The starting design was an antibody Fv, with a heavy chain (HC) and a light chain (LC), modelled against a putative transcriptional regulator.

Target: MKKRASDSTGLGVLMVDVKQAAAMCNIGVSTVWKLVKNGKFPKPIAFTPKCVRWKRSDIVEWVKTLSTNDTSAA

Starting design: VH: EVQLQQSGPELVQPGASVKISCKTSGYNFNRGIIHWVKQSHGKSLEWIGGILIVLDEPSYKQSFKDKATLTVDKSSSTAYMELNSLTSEDSAVYYCATINGRYWGQGTLVTVSA VL: DILLTQSPAILSVSPGERVSFSCRASQSVSWILHWFQQRINGSPRLLIEYATLLNSGIPSRFSGSGSGTDFTLTINSVESEDIADYYCQQTYSSTPTFGSGTKLEIK

Structure prediction before any mutation:
């Protein structure tokens, strides 16, 4: 399963696989799957049962929520 | 505002243990990750380990597996690092930080007297 | 462990000059590299996340570029408050590592 053709350049709208998602979050791959199972991780997009991806931007935004609330002044 | 407030400086003897606290506020501690970083005088930063709080799942740099123990108290939003069997090589400033170092504690100076 | 080599160890520039900091990784870290500023007696401060993303609250004179093994932090017009040590960090591998640092001095 490949990213869309427009994303083949490796630029900012990339989809990431589980290894890349885990690295972005500084956790292990098995930990990503634990979080997904528990509903505590961004929902992946399953192109096939063996081709599961996330939008890079969704992971970036999720990582931000681990150290701030978007409304941290509340 | 997000704040990570660390416990004060420690002066200890070789062979002793120290437990450094990192009290957090201003964000959802239980969803987060706390990392611990060592900085010896005049040297770069060295990652010790981190703990994914929602799963209570620590990970360690191999060289620190027998030196450091990472724990959390979710009710007080506080992370802890215990360093055991201290030697002079453990004298450093120790930081806690959130994921990707977005926020850092002020550092805790540990001095192991010879 | 992935070694991050920062060069030069010291940059000495005048106010208003453009300065670039280099960070080279011993193997590819993709784009999962971050930049920090540390003023004397201060804690590190995140400037750039994931090679190019400017952290909230960081002045726009800071920018980051690169991927793979070669990364650059740039200050477009240096100000006196920028006197500090600068570090890169990779979190691509299971063992995050920091570079050796570059000290920025103002003439």
């Amino acid at each position: 399963m490949k990213k869309r053709a427009s994303d083949s350049t490796g630029l900012g709208v990339l989809m990431v696989d589980v290894k890349q998602a885990a690295a972005m979050c500084n956790i292990g791959v098995s930990t990503v799957w634990k979080l997904v199972k528990n509903g505590k991780f961004p929902k992946p997009i399953a192109f096939t049962p063996k081709c599961v991806r996330w939008k890079r931007s969704d992971i970036v935004e999720w990582v931000k929520t681990l150290s701030t609330n978007d409304t941290s002044a509340a | 505002e997000v704040q990570l407030q660390q416990s004060g400086p420690e002066l200890v003897q070789p062979g002793a243990s120290v437990k450094i606290s990192c009290k957090t506020s201003g964000y959802n501690f239980n969803r987060g990750i706390i990392h611990w970083v060592k900085q010896s005088h005049g040297k770069s930063l060295e990652w010790i380990g981190g703990i994914l709080i929602v799963l209570d799942e620590p990970s360690y740099k191999q060289s620190f597996k027998d030196k450091a123990t990472l724990t959390v108290d979710k009710s007080s939003s506080t992370a802890y690092m215990e360093l055991n069997s201290l030697t002079s090589e453990d004298s450093a400033v120790y930081y806690c930080a959130t994921i990707n170092g977005r926020y850092w504690g002020q550092g805790t100076l540990v001095t192991v007297s010879a | 462990d992935i070694l991050l080599t920062q060069s030069p160890a010291i940059l000495s520039v005048s106010p208003g000059e453009r300065v670039s900091f280099s960070c080279r990784a011993s193997q590819s870290v993709s784009w999962i590299l971050h930049w920090f500023q540390q003023r004397i007696n201060g804690s590190p401060r995140l400037l750039i996340e994931y090679a190019t993303l400017l952290n909230s609250g960081i002045p726009s004179r800071f920018s980051g570029s690169g991927s793979g093994t070669d990364f650059t932090l740039t200050i477009n017009s240096v100000e006196s408050e920028d006197i500090a040590d600068y570090y890169c960090q990779q979190t691509y591998s299971s063992t995050p590592t920091f570079g050796s640092g570059t000290k920025l001095e103002i003439k």

All structures and mutation effects here were computed, not measured. Numbering runs sequentially along each chain, without an antibody scheme. Binder residues carry HC or LC, and unlabelled residues are the target's.

The Fv sat mostly on helices. In CDR-H3, HC I99 lay against C25, V63 and L66, while CDR-H1 covered T65 to T68. In CDR-H2, HC L52 and L55 met L35, and HC E57 formed a salt bridge with K34. LC W31, I32, Y50 and L53 covered a largely nonpolar patch around A23, M24 and V60. Each candidate was built on the best design so far, called the template, and compared with it.

## Candidate 1: HC G32D / LC Y50N

HC G32, in CDR-H1, grazed L66. LC Y50, in CDR-L2, rested on M24 and V60 and hydrogen-bonded to the M24 backbone. Predicted affinity fell sharply, and no reliable pose emerged. Losing the ring or placing a charge beside a leucine could each have been responsible.

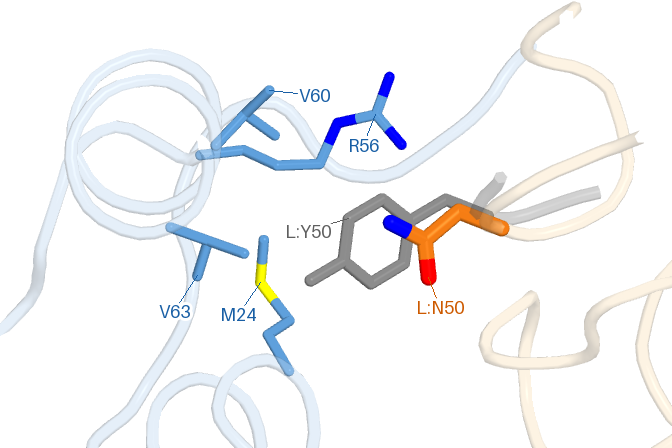
LC Y50N near target M24, R56, V60 and V63, with the old side chain gray, the new one orange and target residues blue. Only one of the repeated predictions is pictured each time, with dashes for its possible hydrogen bonds; only those that persist from model to model count as bonds in the text.

## Candidate 2: HC Y103R / LC T91I

HC Y103, in CDR-H3, lay against S67, and LC T91, in CDR-L3, only brushed A23 and N26. Predicted affinity rose, and this became the template. HC R103 made no lasting contact, but LC I91 packed against M24 and N26. LC P96 also settled on N26, while HC H35 lost its hydrogen bond there. Better nonpolar cover of M24 was a plausible cause, though neither mutation was tried alone.

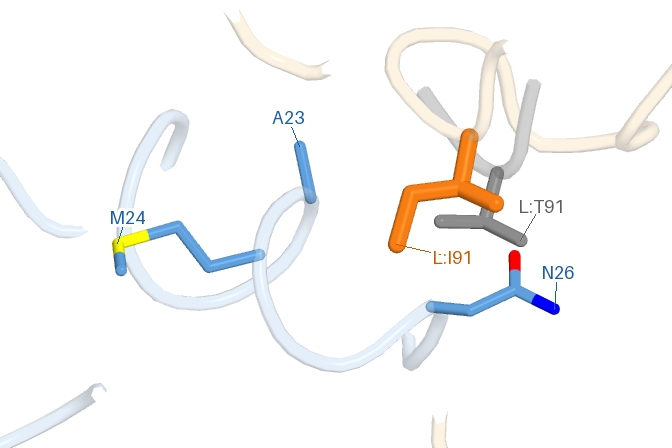
LC T91I with target A23, M24 and N26.

## Candidate 3: HC R31Y / LC I91Y

HC R31, in CDR-H1, sat near the like-charged K40, and LC I91 touched M24 and N26. By the model, the candidate was much less likely to bind. HC Y31 hydrogen-bonded to K40 and reached A73. LC Y91 bonded to the N26 backbone but left M24, and LC P96 came off N26. The new polar contacts may not have repaid the lost packing.

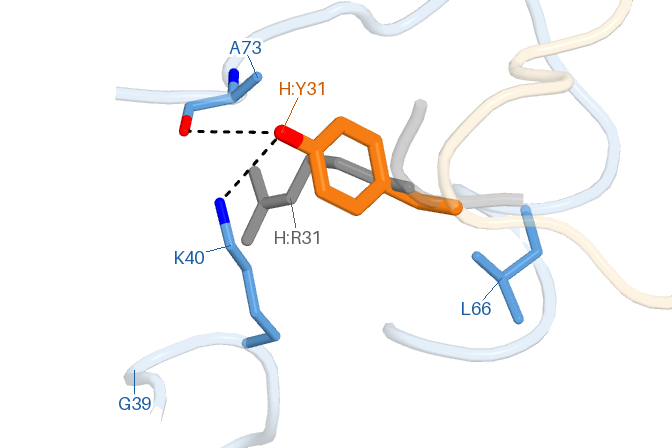
HC R31Y with target G39, K40, L66 and A73.

## Candidate 4: HC G32I / LC P96H

HC G32 had no stable contact in this template, while LC P96, in CDR-L3, leaned on N26. The predicted effect was strongly negative. HC I32 only skimmed L66, and LC H96 still met N26, but LC I91 lost M24 and HC Y27 lost L66. The larger side chains may have displaced their neighbours.

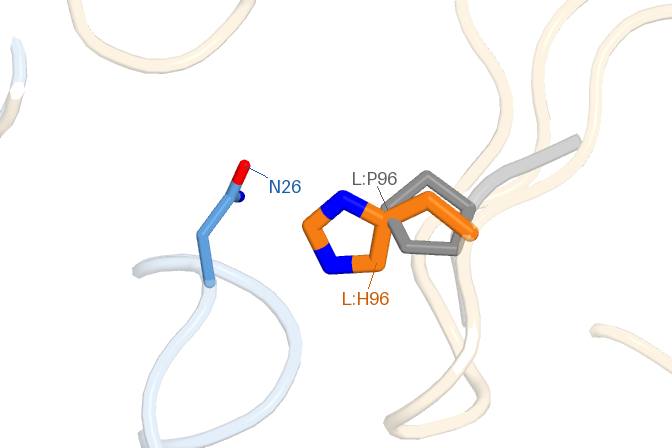
LC P96H with target N26.

## Candidate 5: HC N28T / LC I91T

HC N28, in CDR-H1, had no consistent partner. The LC mutation restored the original threonine where isoleucine had met M24 and N26. Predicted affinity fell. Both threonines made only glancing contacts, HC T28 with T68 and LC T91 with A23 and N26. HC L52 also lost L35, and HC E57 its bond to T31. The result was consistent with a useful role for LC I91, without isolating it.

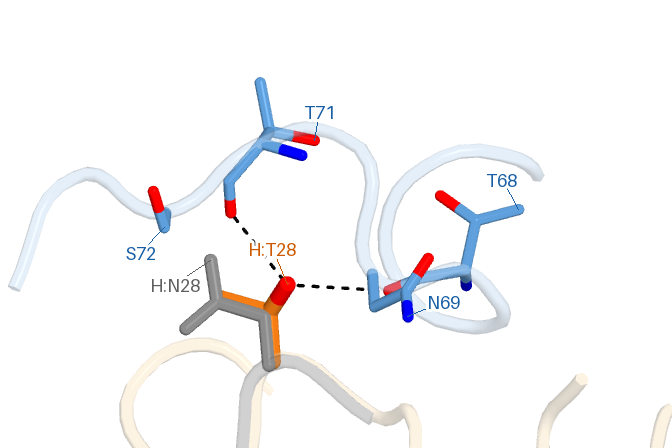
HC N28T with target T68, N69, T71 and S72.

## Candidate 6: HC I99Y / LC I91N

HC I99 nestled among C25, V63 and L66, and LC I91 covered M24 and N26. Binding became far less likely in the model, which gave no dependable pose. Tyrosine may have been too large for the HC site, and asparagine too polar beside M24.

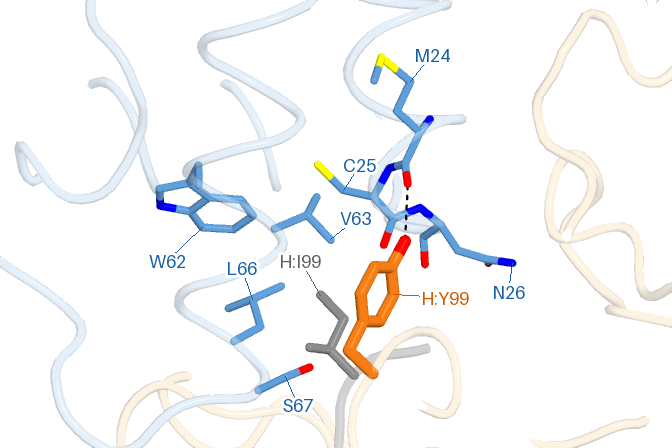
HC I99Y with target M24, C25, N26, W62, V63, L66 and S67.

## Candidate 7: HC R102K / LC I91A

HC R102, in CDR-H3, ran along K64 and S67, while LC I91 lay on M24 and N26. A large fall in predicted affinity followed. HC K102 kept the charge and touched V63 and S67, but LC A91 hardly reached A23 and N26. Alanine was probably too short to cover M24, although the lysine may also have contributed.

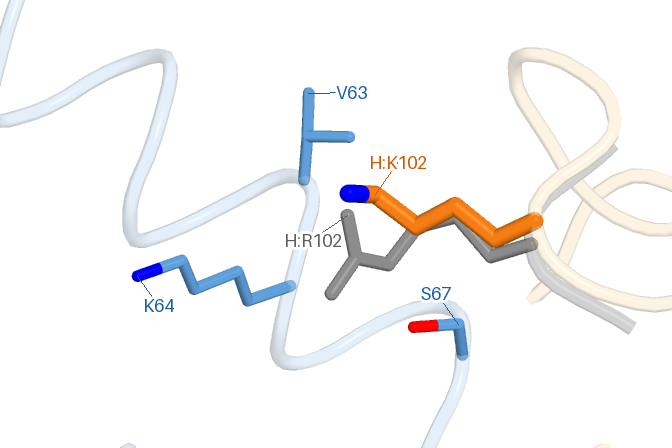
HC R102K with target V63, K64 and S67.

## Candidate 8: LC S30E/T52D

LC S30, in CDR-L1, had no regular contact, and LC T52, in CDR-L2, grazed R56. The model made this candidate more likely to bind, and it became the template. LC E30 hydrogen-bonded to Q20, while LC D52 still only grazed R56. HC N100 gained a bond to the M24 backbone, and LC W31 reached V13. The added bonds may have helped, as may negative charge near R56, though no salt bridge appeared.

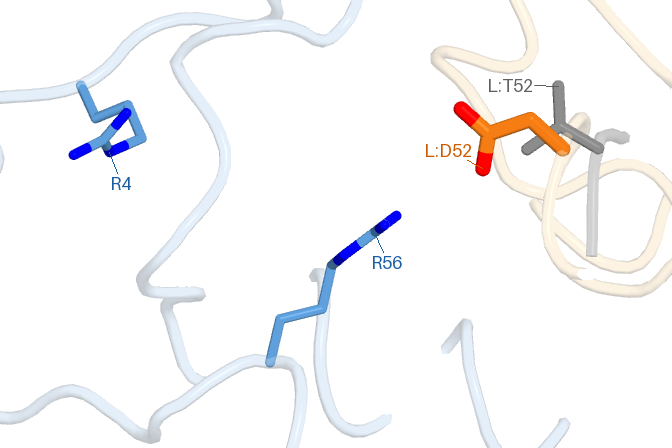
LC T52D with target R4 and R56.

## Candidate 9: HC R102E/R103L

HC R102 lay along K64 and S67 and now hydrogen-bonded to S67, which HC R103 merely brushed. The predicted effect was negative. HC E102 formed a salt bridge with K64 and stayed against S67 without the hydrogen bond, while HC L103 remained peripheral. A salt bridge at an exposed edge often gains little over contact with water, which may be why it did not compensate.

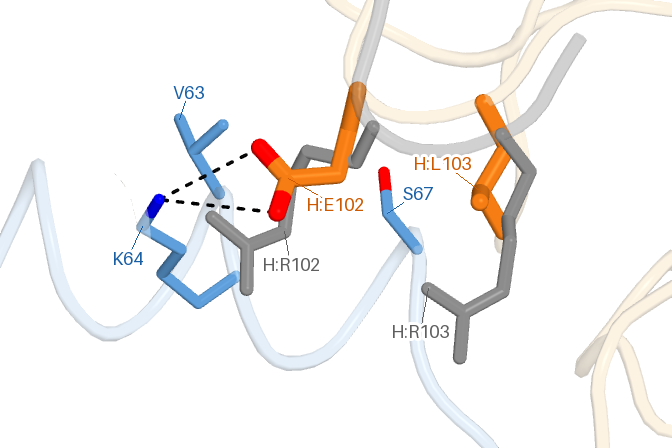
HC R102E/R103L with target V63, K64 and S67.

## Candidate 10: HC G26T / LC P96G

HC G26, in CDR-H1, skimmed T68 and N69, and LC P96 rested on N26. Predicted affinity dropped steeply. HC T26 bonded to the T68 backbone, but HC Y27 came away from L66 and S67, and LC G96 held no stable contact. Replacing a rigid proline with glycine may have loosened CDR-L3 as well as removing packing.

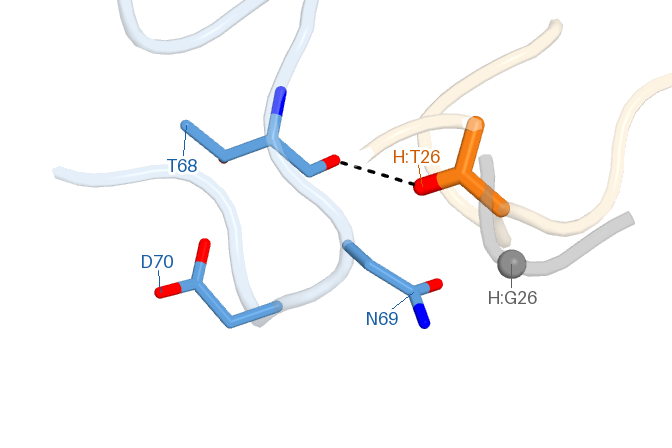
HC G26T with target T68, N69 and D70.

## Candidate 11: HC Y27M / LC Y50L

HC Y27 lay on L66 and S67 and bonded to the L66 backbone. LC Y50 covered M24 and V60 and bonded to the M24 backbone. This pair was less likely to bind, by the model. HC M27 only brushed L66 to N69, while LC L50 touched M24 and R56 but not V60. Both backbone bonds disappeared, suggesting that nonpolar bulk alone could not replace this pair of tyrosines.

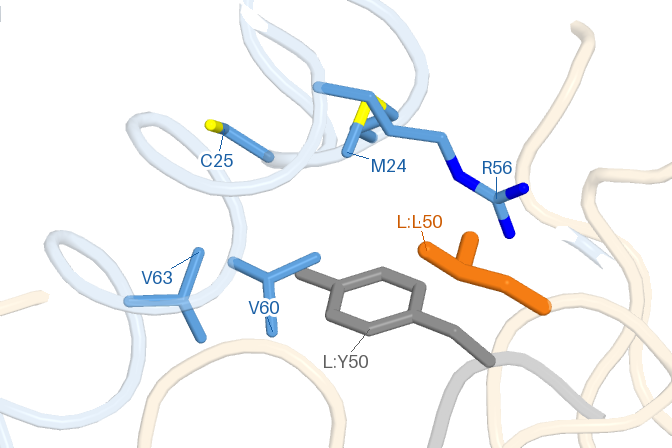
LC Y50L with target M24, C25, R56, V60 and V63.

## Candidate 12: LC Y50G/S93L

LC Y50 spanned M24 and V60, and LC S93, in CDR-L3, lightly touched N26. The predicted effect was large and negative, with no trustworthy pose. Glycine removed both the ring and its hydroxyl, a likely cause, though the leucine's share was unknown.

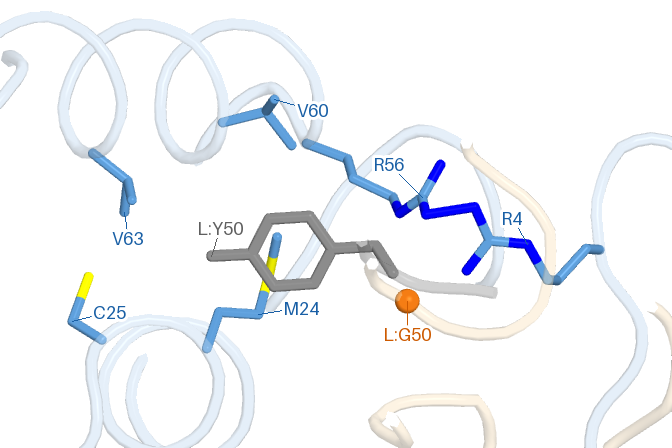
LC Y50G with target R4, M24, C25, R56, V60 and V63.

## Candidate 13: HC L52F / LC S93Q

HC L52 sat against L35, and LC S93 was at the fringe of N26. Predicted affinity declined. HC F52 reached I27 and T31 as well as L35, but HC L55 lost K34, and LC Q93 remained marginal. The contacts did not clearly explain the fall.

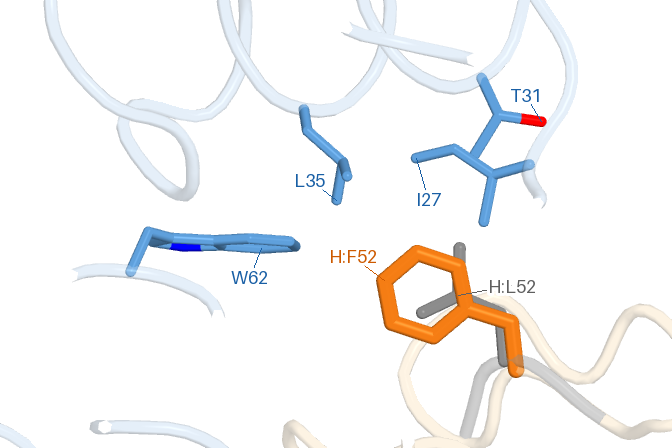
HC L52F with target I27, T31, L35 and W62.

## Candidate 14: HC R102E / LC Y92F

HC R102 touched K64 and bonded to S67, while LC Y92, in CDR-L3, grazed A23. The model rated binding much less likely. HC E102 touched only S67, this time without a salt bridge, and LC F92 still grazed A23. HC N28 gained a bond to D70, but HC N100 lost its bond to the M24 backbone, perhaps a sign that CDR-H3 had shifted.

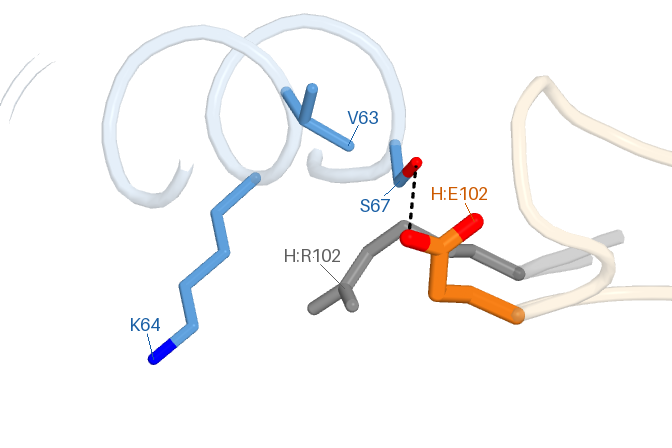
HC R102E with target V63, K64 and S67.

## Candidate 15: HC I99N / LC Y50M

HC I99 filled the space among C25, V63 and L66, and LC Y50 lay across M24 and V60. Predicted affinity fell a long way. HC N99 bonded to S67 and the V63 backbone and kept L66, but lost C25. LC M50 retained only its packing on M24, which LC W31 no longer touched. New hydrogen bonds apparently could not offset the thinner nonpolar cover.

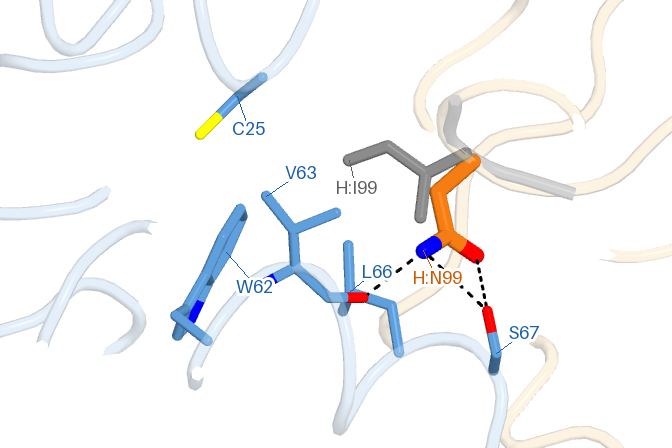
HC I99N with target C25, W62, V63, L66 and S67.

## Candidate 16: HC R102T / LC D52Y

HC R102 reached K64 and S67, and LC D52 sat at the edge of R56. The predicted effect was heavily negative. HC T102 touched only S67, while LC Y52 met T9 and hydrogen-bonded to R56. HC N100 again lost its bond to M24. That loss, or the removal of negative charge near R56, may have outweighed the new contacts.

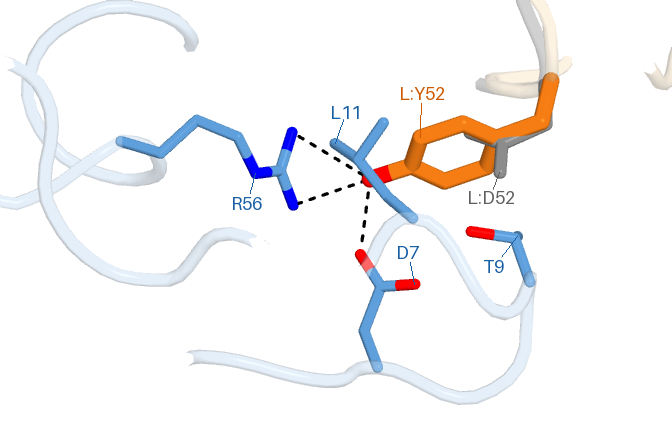
LC D52Y with target D7, T9, L11 and R56.

## Candidate 17: HC G26L/R102H

HC G26 skimmed T68 and N69, while HC R102 lay along K64 and bonded to S67. Predicted affinity rose, making this the template. HC L26 packed against S67 and T68, and HC H102 against S67. The backbones of HC S25 and Y27 bonded to N69, and HC T98 bonded to S67, although HC Y27 left L66 and S67. CDR-H1 seemed to have found a better fit along this loop, but the two mutations' contributions could not be separated.

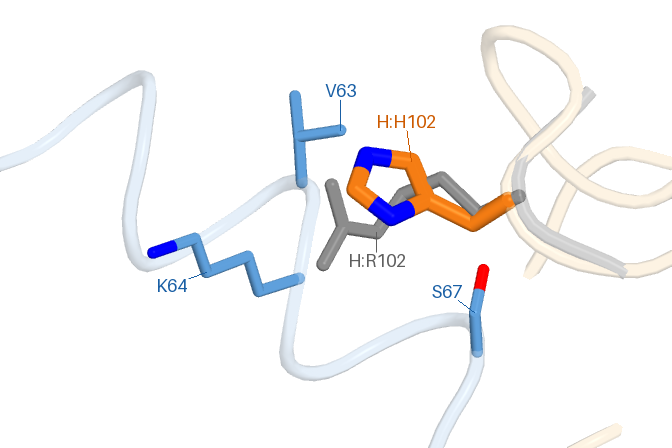
HC R102H with target V63, K64 and S67.

## The resulting design

Candidate 17 was the best overall, carrying HC G26L/R102H/Y103R and LC S30E/T52D/T91I. Its modelled interface was confident, and its predicted affinity was far above that of the start.

Final design: VH: EVQLQQSGPELVQPGASVKISCKTSLYNFNRGIIHWVKQSHGKSLEWIGGILIVLDEPSYKQSFKDKATLTVDKSSSTAYMELNSLTSEDSAVYYCATINGHRWGQGTLVTVSA VL: DILLTQSPAILSVSPGERVSFSCRASQSVEWILHWFQQRINGSPRLLIEYADLLNSGIPSRFSGSGSGTDFTLTINSVESEDIADYYCQQIYSSTPTFGSGTKLEIK

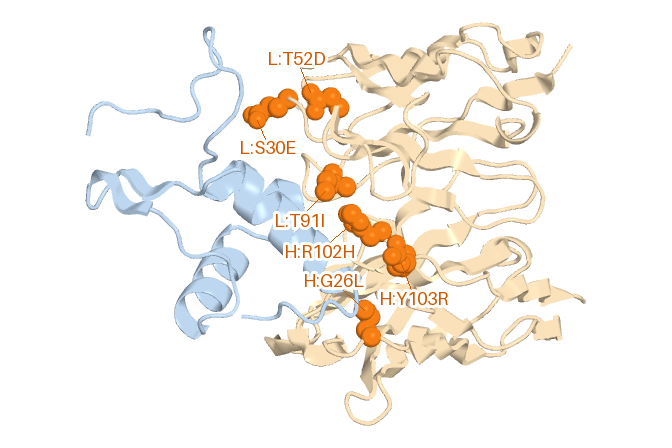
The whole final complex, with the target pale blue, the binder pale orange and side chains that differ from the start as orange spheres.

## What the predictions favored

Because mutations came in pairs, these preferences were inferences. The predictions favored close nonpolar cover of M24, C25, V60, V63 and L66. That meant isoleucine at HC 99 and LC 91, and tyrosine at LC 50, with its ring for packing and its hydroxyl for the M24 backbone. Every candidate that replaced one of these lost predicted affinity. LC W31 and HC N100 completed this core but were never varied.

Around it, the favored design had proline at LC 96 against N26, leucines at HC 52 and 55 against L35, and HC E57 paired with K34. Acidic residues at LC 30 and 52 suited the Q20 and R56 side. Leucine at HC 26 together with histidine at HC 102 suited S67 and T68.

The changes to avoid were shrinking the core side chains, swapping the isoleucines for polar or bulky aromatic residues, and replacing glycine at HC 32 with aspartate or isoleucine. An extra hydrogen bond or salt bridge did not raise predicted affinity when it came at the cost of packing on the M24 and V63 patch.